# Designing an antibody against an ASCH domain-containing protein

The target is an ASCH domain-containing protein from Bacteria candidate phyla: MIHELKLQPAPFNAITAGTKGIECRLYDEKRQQIQLGDTLIFKRNPELEQTISAEVIGLLRYPTFSALFADFSPQMFGGESVEALEKLIYSFYSKEDEAKFGVLGIRIRLVD

Starting antibody Fv (chains H: and L:, each numbered sequentially; unprefixed residues are the target's): VH: QVQLVQSGAEVKKPGASVKVSCKASGYTIEDAPINWVRQAPGQGLEWMGWINADYGLTDYAQKVQGRVTMTADTSTSTAYMDLRSLRSDDTAVYYCARKAGPGSFTGMAVWGQGTTVTVSS VL: DIVMTQTPLSLSVTPGQPASISCKSSQSVVDLLDVSYFYWYLQKPGQPPQLLIYEISNRFSGVPDRFSGSGSGTDFTLKISRVEAEDVGIYYCMQRDGTTFTFGQGTKVEIK

Predicted structure:
């Protein structure tokens, strides 16, 4: 199955460079559709003209984003530090969101 | 019924500080980030920052960076905005706001009633 | 820094007539986590702002169908198909950029 995601330039470039290997999201109804072997198509904001394709090679379930970020280097998420990653993610999400849905780490591998 | 109730009006002199409170009812203050927005008389809305009380995280608008501190007391379900070194152009109505519910991307859907802060020499 | 420019800055409308407000951003709206961070607010006289539109075109709960949002890239529009007396106030666009928010300067809507 194919899933399309949009990324800011920095995380998009980090995937292209091979340094970002995990995409993270709230495990909402949309993310519950993602399975191992599925294809992710990332589109680069804002023009959405540049794309990269990646295969889903791992699905990591965590209770919180903090717990996920603690298990990997920040570069795996395309971030400079855990502090920066948490500041960004927790500007959107709260304890209530994490309690209701949980967190998904999506391990990816670039494909051509 | 989910509400944000703010503290009353304040009159301050230049150089003083003000601490505005925002009390949540119907849920706890840590259930979502709390944004602070101000509006000078006859002017538009200006975002000042947010606090995520559960994770102890904040971000502030550059214009008020260094003069503002946002905190929360989870035992009383209350967020606070402390603005220091007040100037006359800090005269405004100060609002707190949050998103609607879990998983929503509604930005600032629930607003406090506003707190008027007057800074006069 | 993002600059959000609204036009017109004020308009007077005969009741029952349409109104249109434009908001132009100095940067394209950036979708982080598959979310479009563009909003419209109404501030009625003597009241706090109220959310009308989120994610460019989604009406918030309780907002009448006469309000519609559209746009992409840097150009966004709020339309009121038939202005009513209760629609009087100042309309603001807002955009998120990373962890920060920026409001437009406002458009005052009056009944003539």
């Amino acid at each position: 199955m194919i899933h399309e995601l949009k990324l800011q330039p920095a995380p998009f470039n980090a995937i292209t460079a091979g340094t970002k290997g995990i995409e993270c999201r709230l495990y909402d109804e949309k993310r519950q559709q993602i399975q191992l072997g599925d294809t992710l198509i990332f589109k680069r904001n804002p023009e959405l003209e540049q794309t990269i394709s990646a295969e889903v090679i791992g699905l990591l379930r965590y209770p919180t984003f903090s717990a996920l970020f603690a298990d990997f280097s920040p570069q795996m998420f395309g971030g400079e530090s855990v502090e920066a990653l948490e500041k960004l993610i927790y500007s959107f999400y709260s304890k209530e969101d994490e309690a209701k849905f949980g967190v998904l780490g999506i391990r990816i591998r670039l494909v051509d | 019924q989910v509400q944000l109730v703010q503290s009353g009006a304040e009159v301050k002199k230049p150089g003083a500080s003000v601490k505005v409170s925002c009390k949540a009812s119907g849920y706890t203050i840590e259930d979502a980030p709390i944004n602070w927005v101000r509006q000078a008389p006859g002017q538009g809305l200006e975002w000042m920052g947010w606090i995520n009380a559960d994770y102890g995280l904040t971000d502030y608008a550059q214009k008020v960076q260094g003069r503002v501190t946002m905190t929360a007391d989870t035992s009383t379900s209350t967020a606070y905005m402390d603005l220091r070194s007040l100037r006359s152009d800090d005269t405004a109505v100060y609002y707190c706001a949050r998103k609607a519910g879990p998983g929503s991307f509604t930005g600032m859907a629930v607003w406090g009633q506003g707190t008027t802060v007057t800074v006069s020499s | 820094d993002i600059v959000m420019t609204q036009t017109p800055l004020s308009l007077s409308v005969t009741p029952g007539q349409p109104a249109s407000i434009s908001c132009k951003s100095s940067q394209s709206v950036v979708d982080l986590l598959d979310v479009s961070y563009f909003y419209w607010y109404l501030q009625k006289p003597g009241q706090p702002p109220q959310l009308l539109i989120y994610e460019i075109s989604n009406r918030f709960s309780g907002v009448p169908d006469r309000f519609s949002g559209s746009g992409s890239g840097t150009d966004f529009t709020l339309k009121i198909s038939r202005v009513e007396a209760e629609d009087v106030g100042i309309y603001y666009c807002m955009q998120r950029d990373g962890t920060t928010f920026t409001f437009g300067q406002g458009t005052k809507v009056e009944i003539k």

Every structure and binding outcome here is a computational prediction, not a measurement.

## The CDR1 loops and their partners

Q: What do H:P102R in CDR-H3 and L:D34W in CDR-L1 do to the starting design, our first reference?

A: Computed binding goes down, and the model cannot place the mutant reliably. H:Pro102 lies against Glu96 and Lys100, while L:Asp34 forms salt bridges with Arg25 and Arg31. Tryptophan cannot pair with those charges, which may contribute.

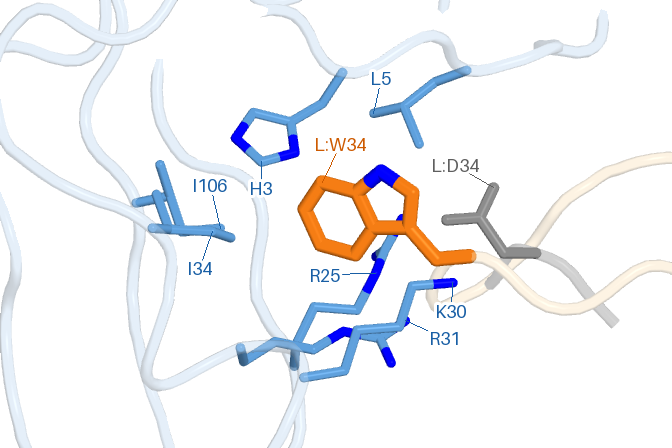
L:D34W near Arg25, Lys30 and Arg31, with the old side chain gray, the new one orange and target residues blue. In every panel, a dashed line is a polar contact in that particular model; the text goes by what most predictions agree on, which may be fewer bonds.

Q: How do L:L32H and L:L33E, both in CDR-L1, fare?

A: The mutant is inferior by the score. Both leucines cover Phe92, and L:Leu33 also meets Arg25 and Tyr93. No dependable complex emerges, so the cause remains uncertain.

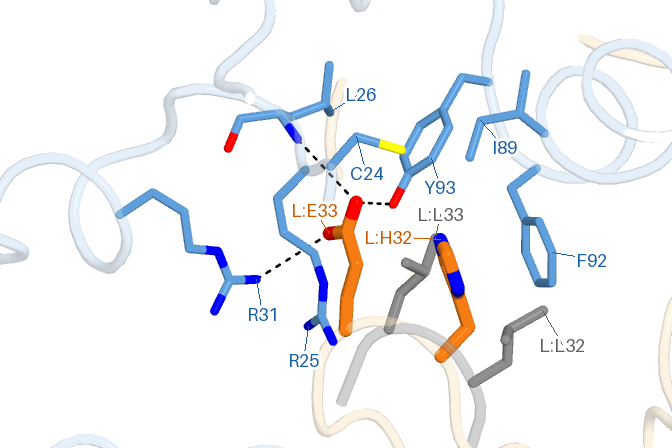
L:L32H and L:L33E with Arg25, Phe92 and Tyr93.

Q: What about H:P33I in CDR-H1 with L:D31E in CDR-L1?

A: Computed binding goes up sharply, and this mutant becomes the reference. Proline only grazes the target, whereas isoleucine rests against Ser91, Tyr93 and Ser94, and nearby H:Asp31 gains a backbone hydrogen bond to Glu96. L:Glu31 keeps the aspartate's salt bridge to Lys6. Fuller packing is a plausible cause, though neither mutation is tested alone.

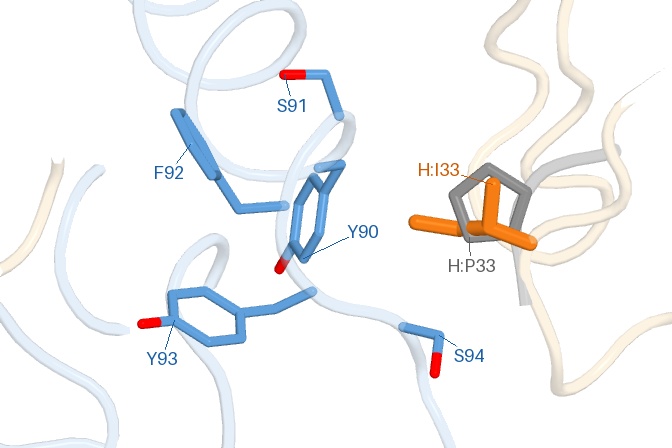
H:P33I beside Ser91, Tyr93 and Ser94.

## Around target Tyr90 to Tyr93

Q: What follows from L:L32I together with L:R96K in CDR-L3?

A: The pair is predicted to diminish binding. Isoleucine keeps Phe92 but loses Gln8. Lysine still hydrogen-bonds to Ser91 but lacks arginine's additional bond to its backbone. Either loss could matter in this setting.

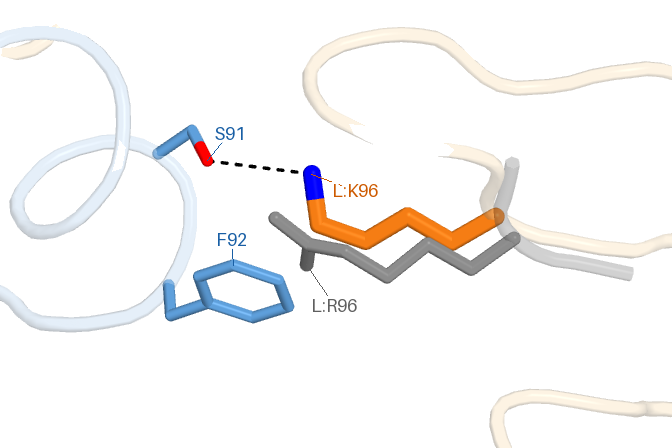
L:R96K with Ser91 and Phe92.

Q: And L:R96Q, combined with H:L57V in CDR-H2?

A: Computed binding goes down steeply. The shorter valine gives up leucine's contacts with Glu86, Lys87 and Tyr90. Glutamine retains one hydrogen bond to Ser91 but no longer nestles against it. Both changes probably loosen the hold on this helix.

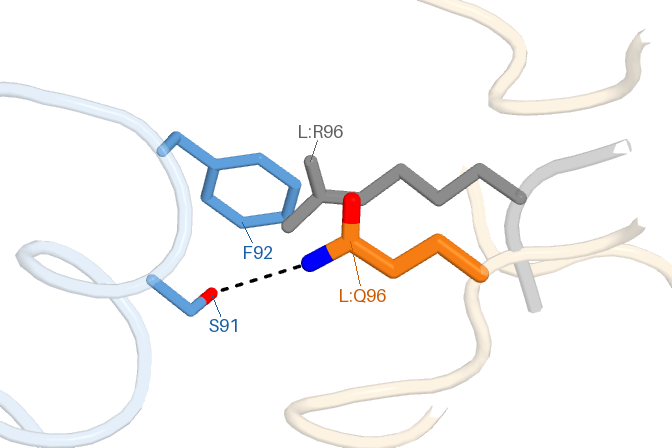
L:R96Q next to Ser91 and Phe92.

Q: What happens with H:G103R in CDR-H3 and L:L33M?

A: The mutant is far less likely to bind, by the model, which finds no convincing arrangement for it. In the reference, the H:Gly103 backbone hydrogen-bonds to Asp97. Arginine may not fit there, although methionine's effect beside Phe92 and Tyr93 cannot be separated out.

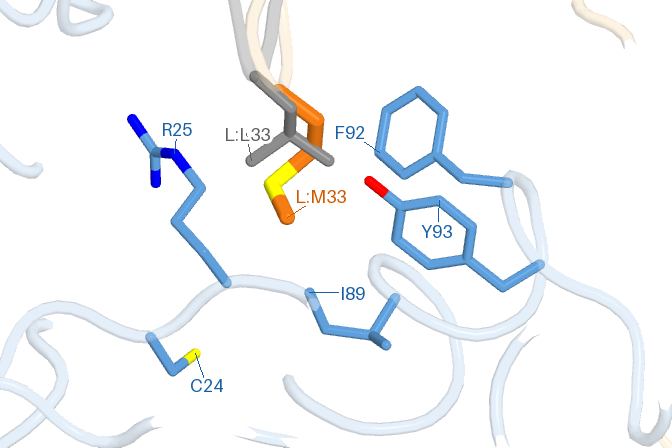
L:L33M among Arg25, Phe92 and Tyr93.

Q: How does L:L32I do when paired with H:Y55K in CDR-H2?

A: This combination is predicted to boost binding and becomes the reference. Lysine stays against Tyr90 and replaces tyrosine's hydrogen bond to Glu98 with a salt bridge. Bridges also appear from H:Glu30 to Lys95 and from L:Asp34 to Lys30. L:Ile32 again loses Gln8, so the lysine seems the likelier contributor.

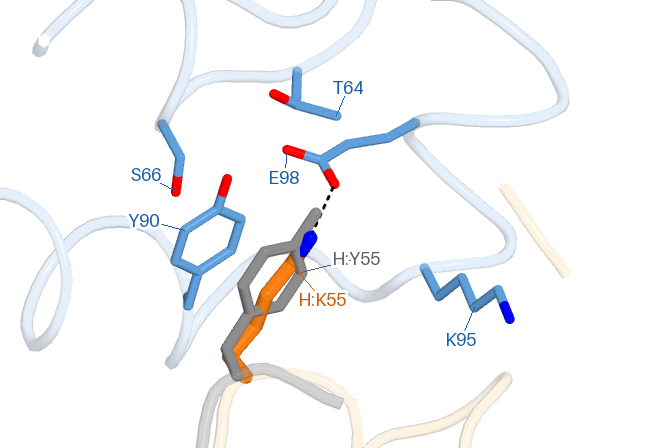
H:Y55K with Tyr90, Lys95 and Glu98.

## The target helix from Lys95 to Phe101

Q: What is the effect of H:D54R in CDR-H2 plus H:P102W?

A: The mutant is far inferior by the score. Tryptophan adds contact with Phe101, and H:Arg54 bridges to Glu98, but H:Lys55 loses its own bridge there. The adjacent positive side chains may compete for one partner.

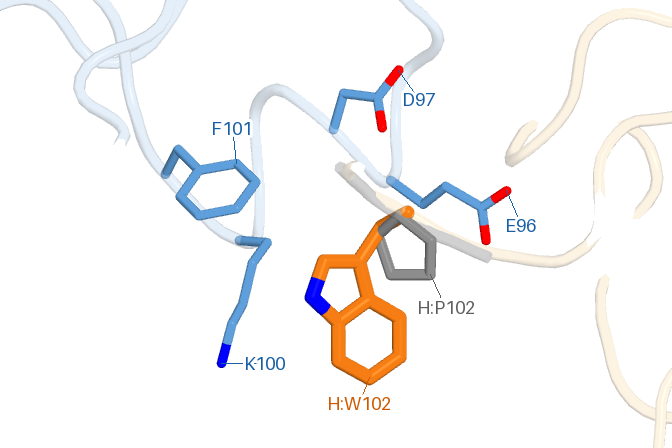
H:P102W beside Glu96, Lys100 and Phe101.

Q: Where do H:K55S and the CDR-L3 mutation L:G98L lead?

A: Computed binding goes down a long way. Leucine gains contact with Leu88, but serine holds neither Tyr90 nor Glu98. Tyrosine and lysine each reach both, suggesting that this position needs length.

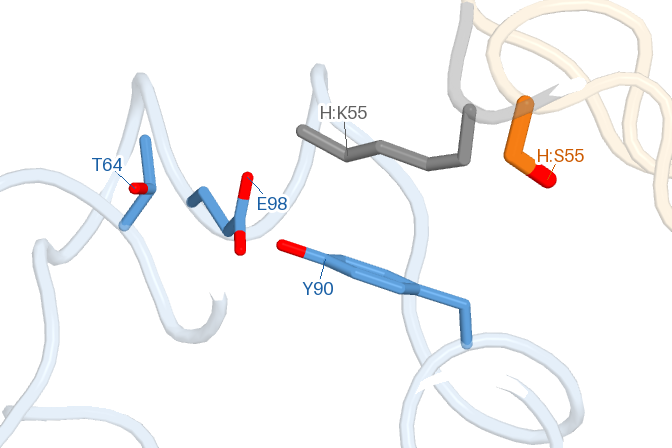
H:K55S with Thr64, Tyr90 and Glu98.

Q: What if CDR-H3 takes H:R98N and H:G101H?

A: Binding is less likely, by the model. Asparagine only brushes Glu96, with which arginine forms a salt bridge, and histidine finds no lasting contact. The missing charge pair is a reasonable explanation, despite new bridges to Lys95 elsewhere.

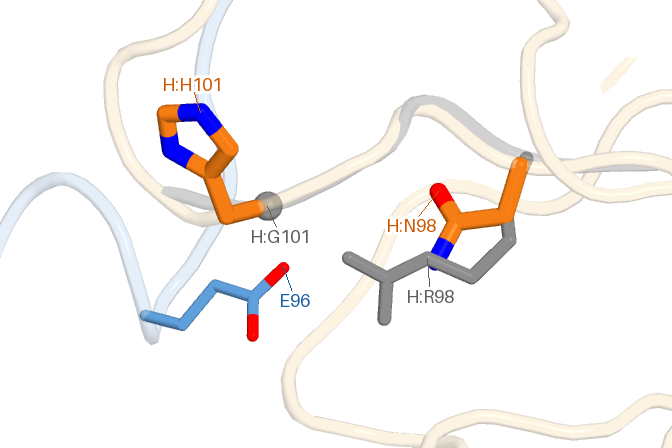
H:R98N and H:G101H near Glu96.

## Charged patches facing both chains

Q: How does the model judge H:D31E and L:E31R, one in each CDR1?

A: They are predicted to diminish binding greatly. H:Glu31 preserves its backbone hydrogen bonds but sits near the negative Glu96. L:Arg31 puts a positive charge beside Lys6, where aspartate and glutamate both form a salt bridge. Repulsion probably contributes.

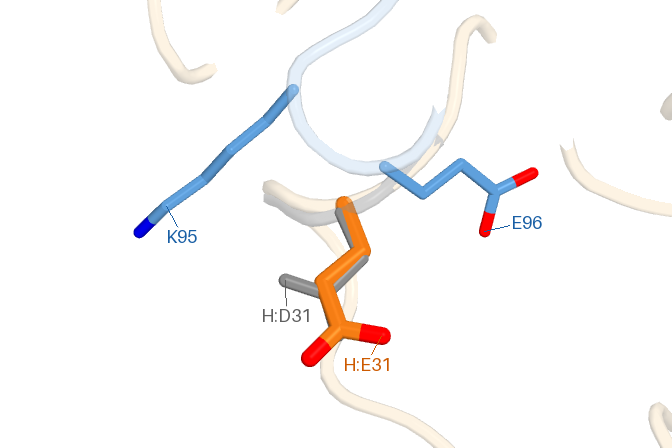
H:D31E beside Lys95 and Glu96.

Q: What comes of H:D59R in CDR-H2 with L:D34M?

A: Computed binding goes down markedly. Arginine forfeits the H:Asp59 bridge to Lys87. Methionine touches His3, Leu5, Arg31 and Ile34, but the aspartate's bridges to Arg25, Lys30 and Arg31 vanish. The added packing apparently cannot offset losing two acids that face basic residues.

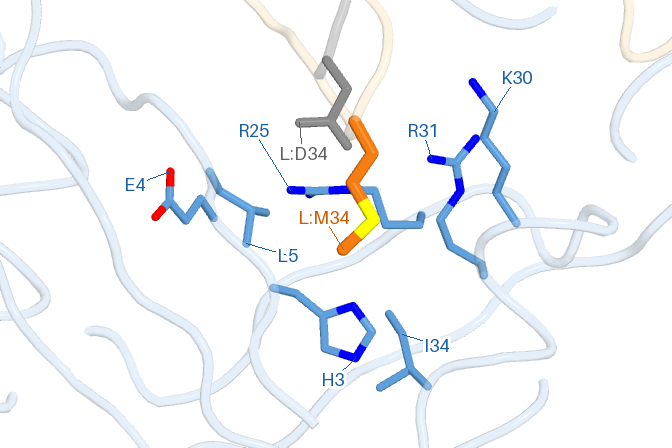
L:D34M among His3, Leu5, Arg25, Lys30, Arg31 and Ile34.

## The target's aromatic residues and their surroundings

Q: How do H:D54Y and L:R96L compare with the reference?

A: They make binding much less likely, by the model. Tyrosine adds contact with Tyr90, but H:Lys55 loses its bridge to Glu98. Leucine keeps Phe92, yet its nonpolar side chain cannot hydrogen-bond to Ser91. These polar losses may outweigh the new packing.

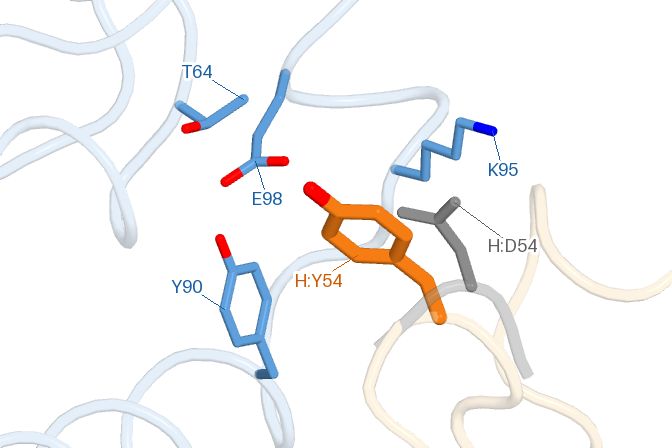
H:D54Y with Tyr90, Lys95 and Glu98.

Q: What do two aromatic mutations, H:R98Y and L:I32F, bring?

A: The result is greatly inferior by the score. Phenylalanine reaches Gln8 as well as Phe92, but tyrosine has no stable contact with the target. As with asparagine at this position, the salt bridge to Glu96 is gone, which points to a role for H:Arg98.

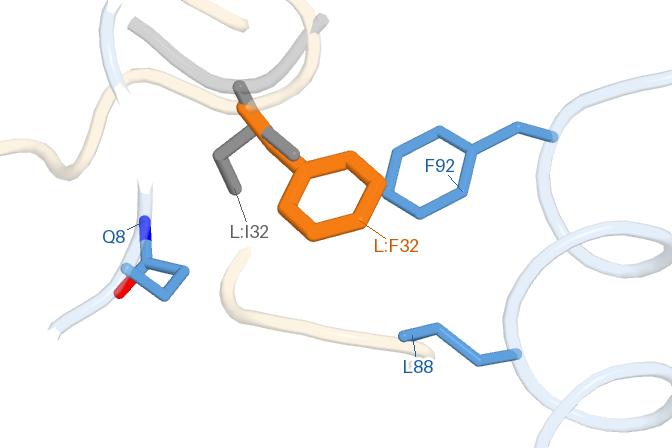
L:I32F near Gln8, Leu88 and Phe92.

Q: What happens when L:L33R accompanies L:R96K?

A: Computed binding goes up, and the mutant becomes the reference. L:Arg33 lets go of Phe92 but stays against Arg25 and Tyr93, adding a hydrogen bond to the latter. L:Lys96 again lacks the bond to the Ser91 backbone, and L:Asp34 loses its bridge to Arg25. The Tyr93 bond and a restored contact between L:Ile32 and Gln8 may compensate, though neither mutation is isolated.

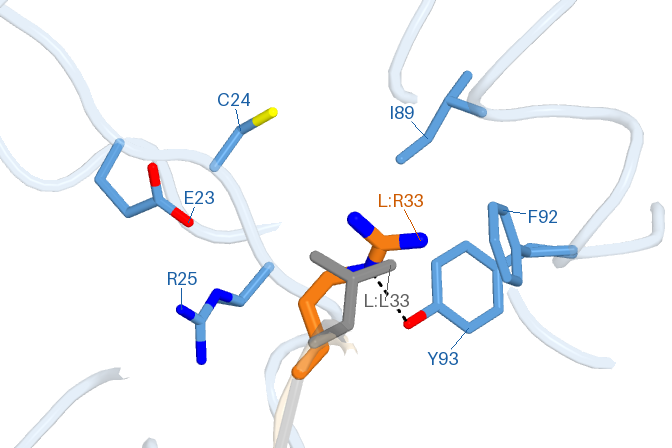
L:L33R with Glu23, Arg25, Phe92 and Tyr93.

Q: How about H:E30W in CDR-H1 and H:N52Y in CDR-H2?

A: The pair is predicted to diminish binding severely. Tryptophan merely skims Lys95, glutamate's salt-bridge partner. Tyrosine leans on Tyr90 but lacks asparagine's hydrogen bonds to the Tyr90 and Tyr93 backbone. Bulk seems a poor substitute for these specific links.

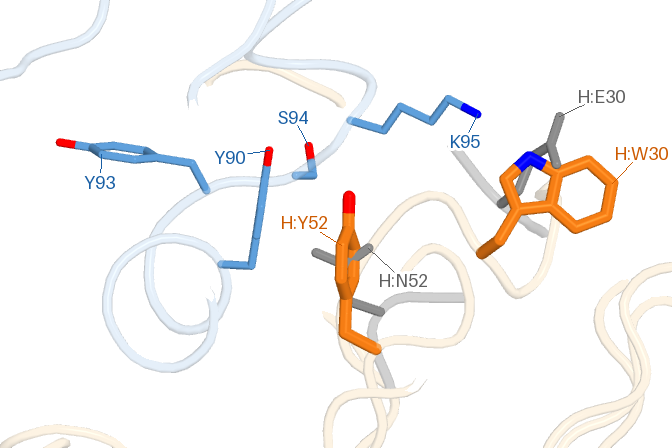
H:E30W and H:N52Y with Tyr90, Tyr93 and Lys95.

Q: What results from H:P102Q and L:R33F?

A: Computed binding goes down. Glutamine keeps proline's contacts with Glu96 and Lys100. Phenylalanine adds Ile89 and Phe92 but drops the hydrogen bond to Tyr93. That bond may be worth more than the packing, or proline's rigidity may matter.

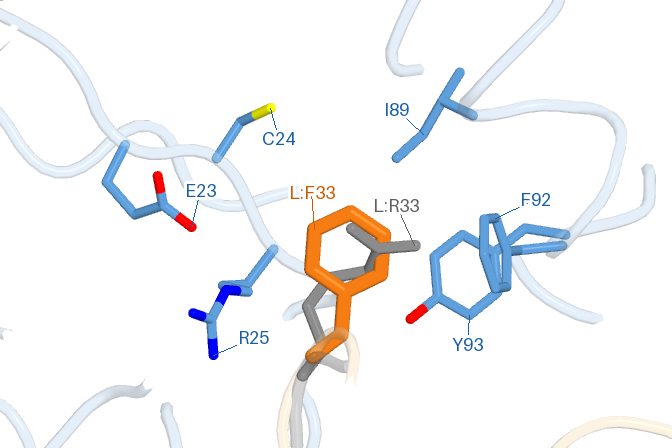
L:R33F among Arg25, Ile89, Phe92 and Tyr93.

## The whole interface

The best design carries H:P33I, H:Y55K, L:D31E, L:L32I, L:L33R and L:R96K, and its computed binding is far above that of the start: VH: QVQLVQSGAEVKKPGASVKVSCKASGYTIEDAIINWVRQAPGQGLEWMGWINADKGLTDYAQKVQGRVTMTADTSTSTAYMDLRSLRSDDTAVYYCARKAGPGSFTGMAVWGQGTTVTVSS VL: DIVMTQTPLSLSVTPGQPASISCKSSQSVVEIRDVSYFYWYLQKPGQPPQLLIYEISNRFSGVPDRFSGSGSGTDFTLKISRVEAEDVGIYYCMQKDGTTFTFGQGTKVEIK

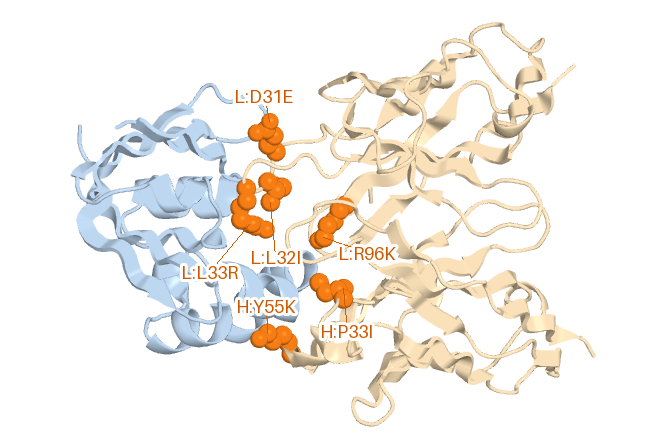
The final complex, with the target pale blue, the binder pale orange and side chains that differ from the start as orange spheres.

The predictions favor close packing around Tyr90 to Tyr93, supplied by H:Ile33, H:Leu57 and L:Ile32. They also favor hydrogen-bond donors there: a compact asparagine at H:52, arginine at L:33, and lysine or arginine at L:96.

Around this core, the model prefers complementary charges. Acids at H:30, H:59, L:31 and L:34 meet Lys95, Lys87, Lys6 and the Lys30–Arg31 pair, respectively. Long basic side chains at H:55 and H:98 reach Glu98 and Glu96.

Because the mutations come in pairs, these preferences are inferences. On that footing, the predictions argue against removing or reversing those charges, shortening H:55 or H:57, and putting bulky residues at H:52, H:54, H:102 or H:103.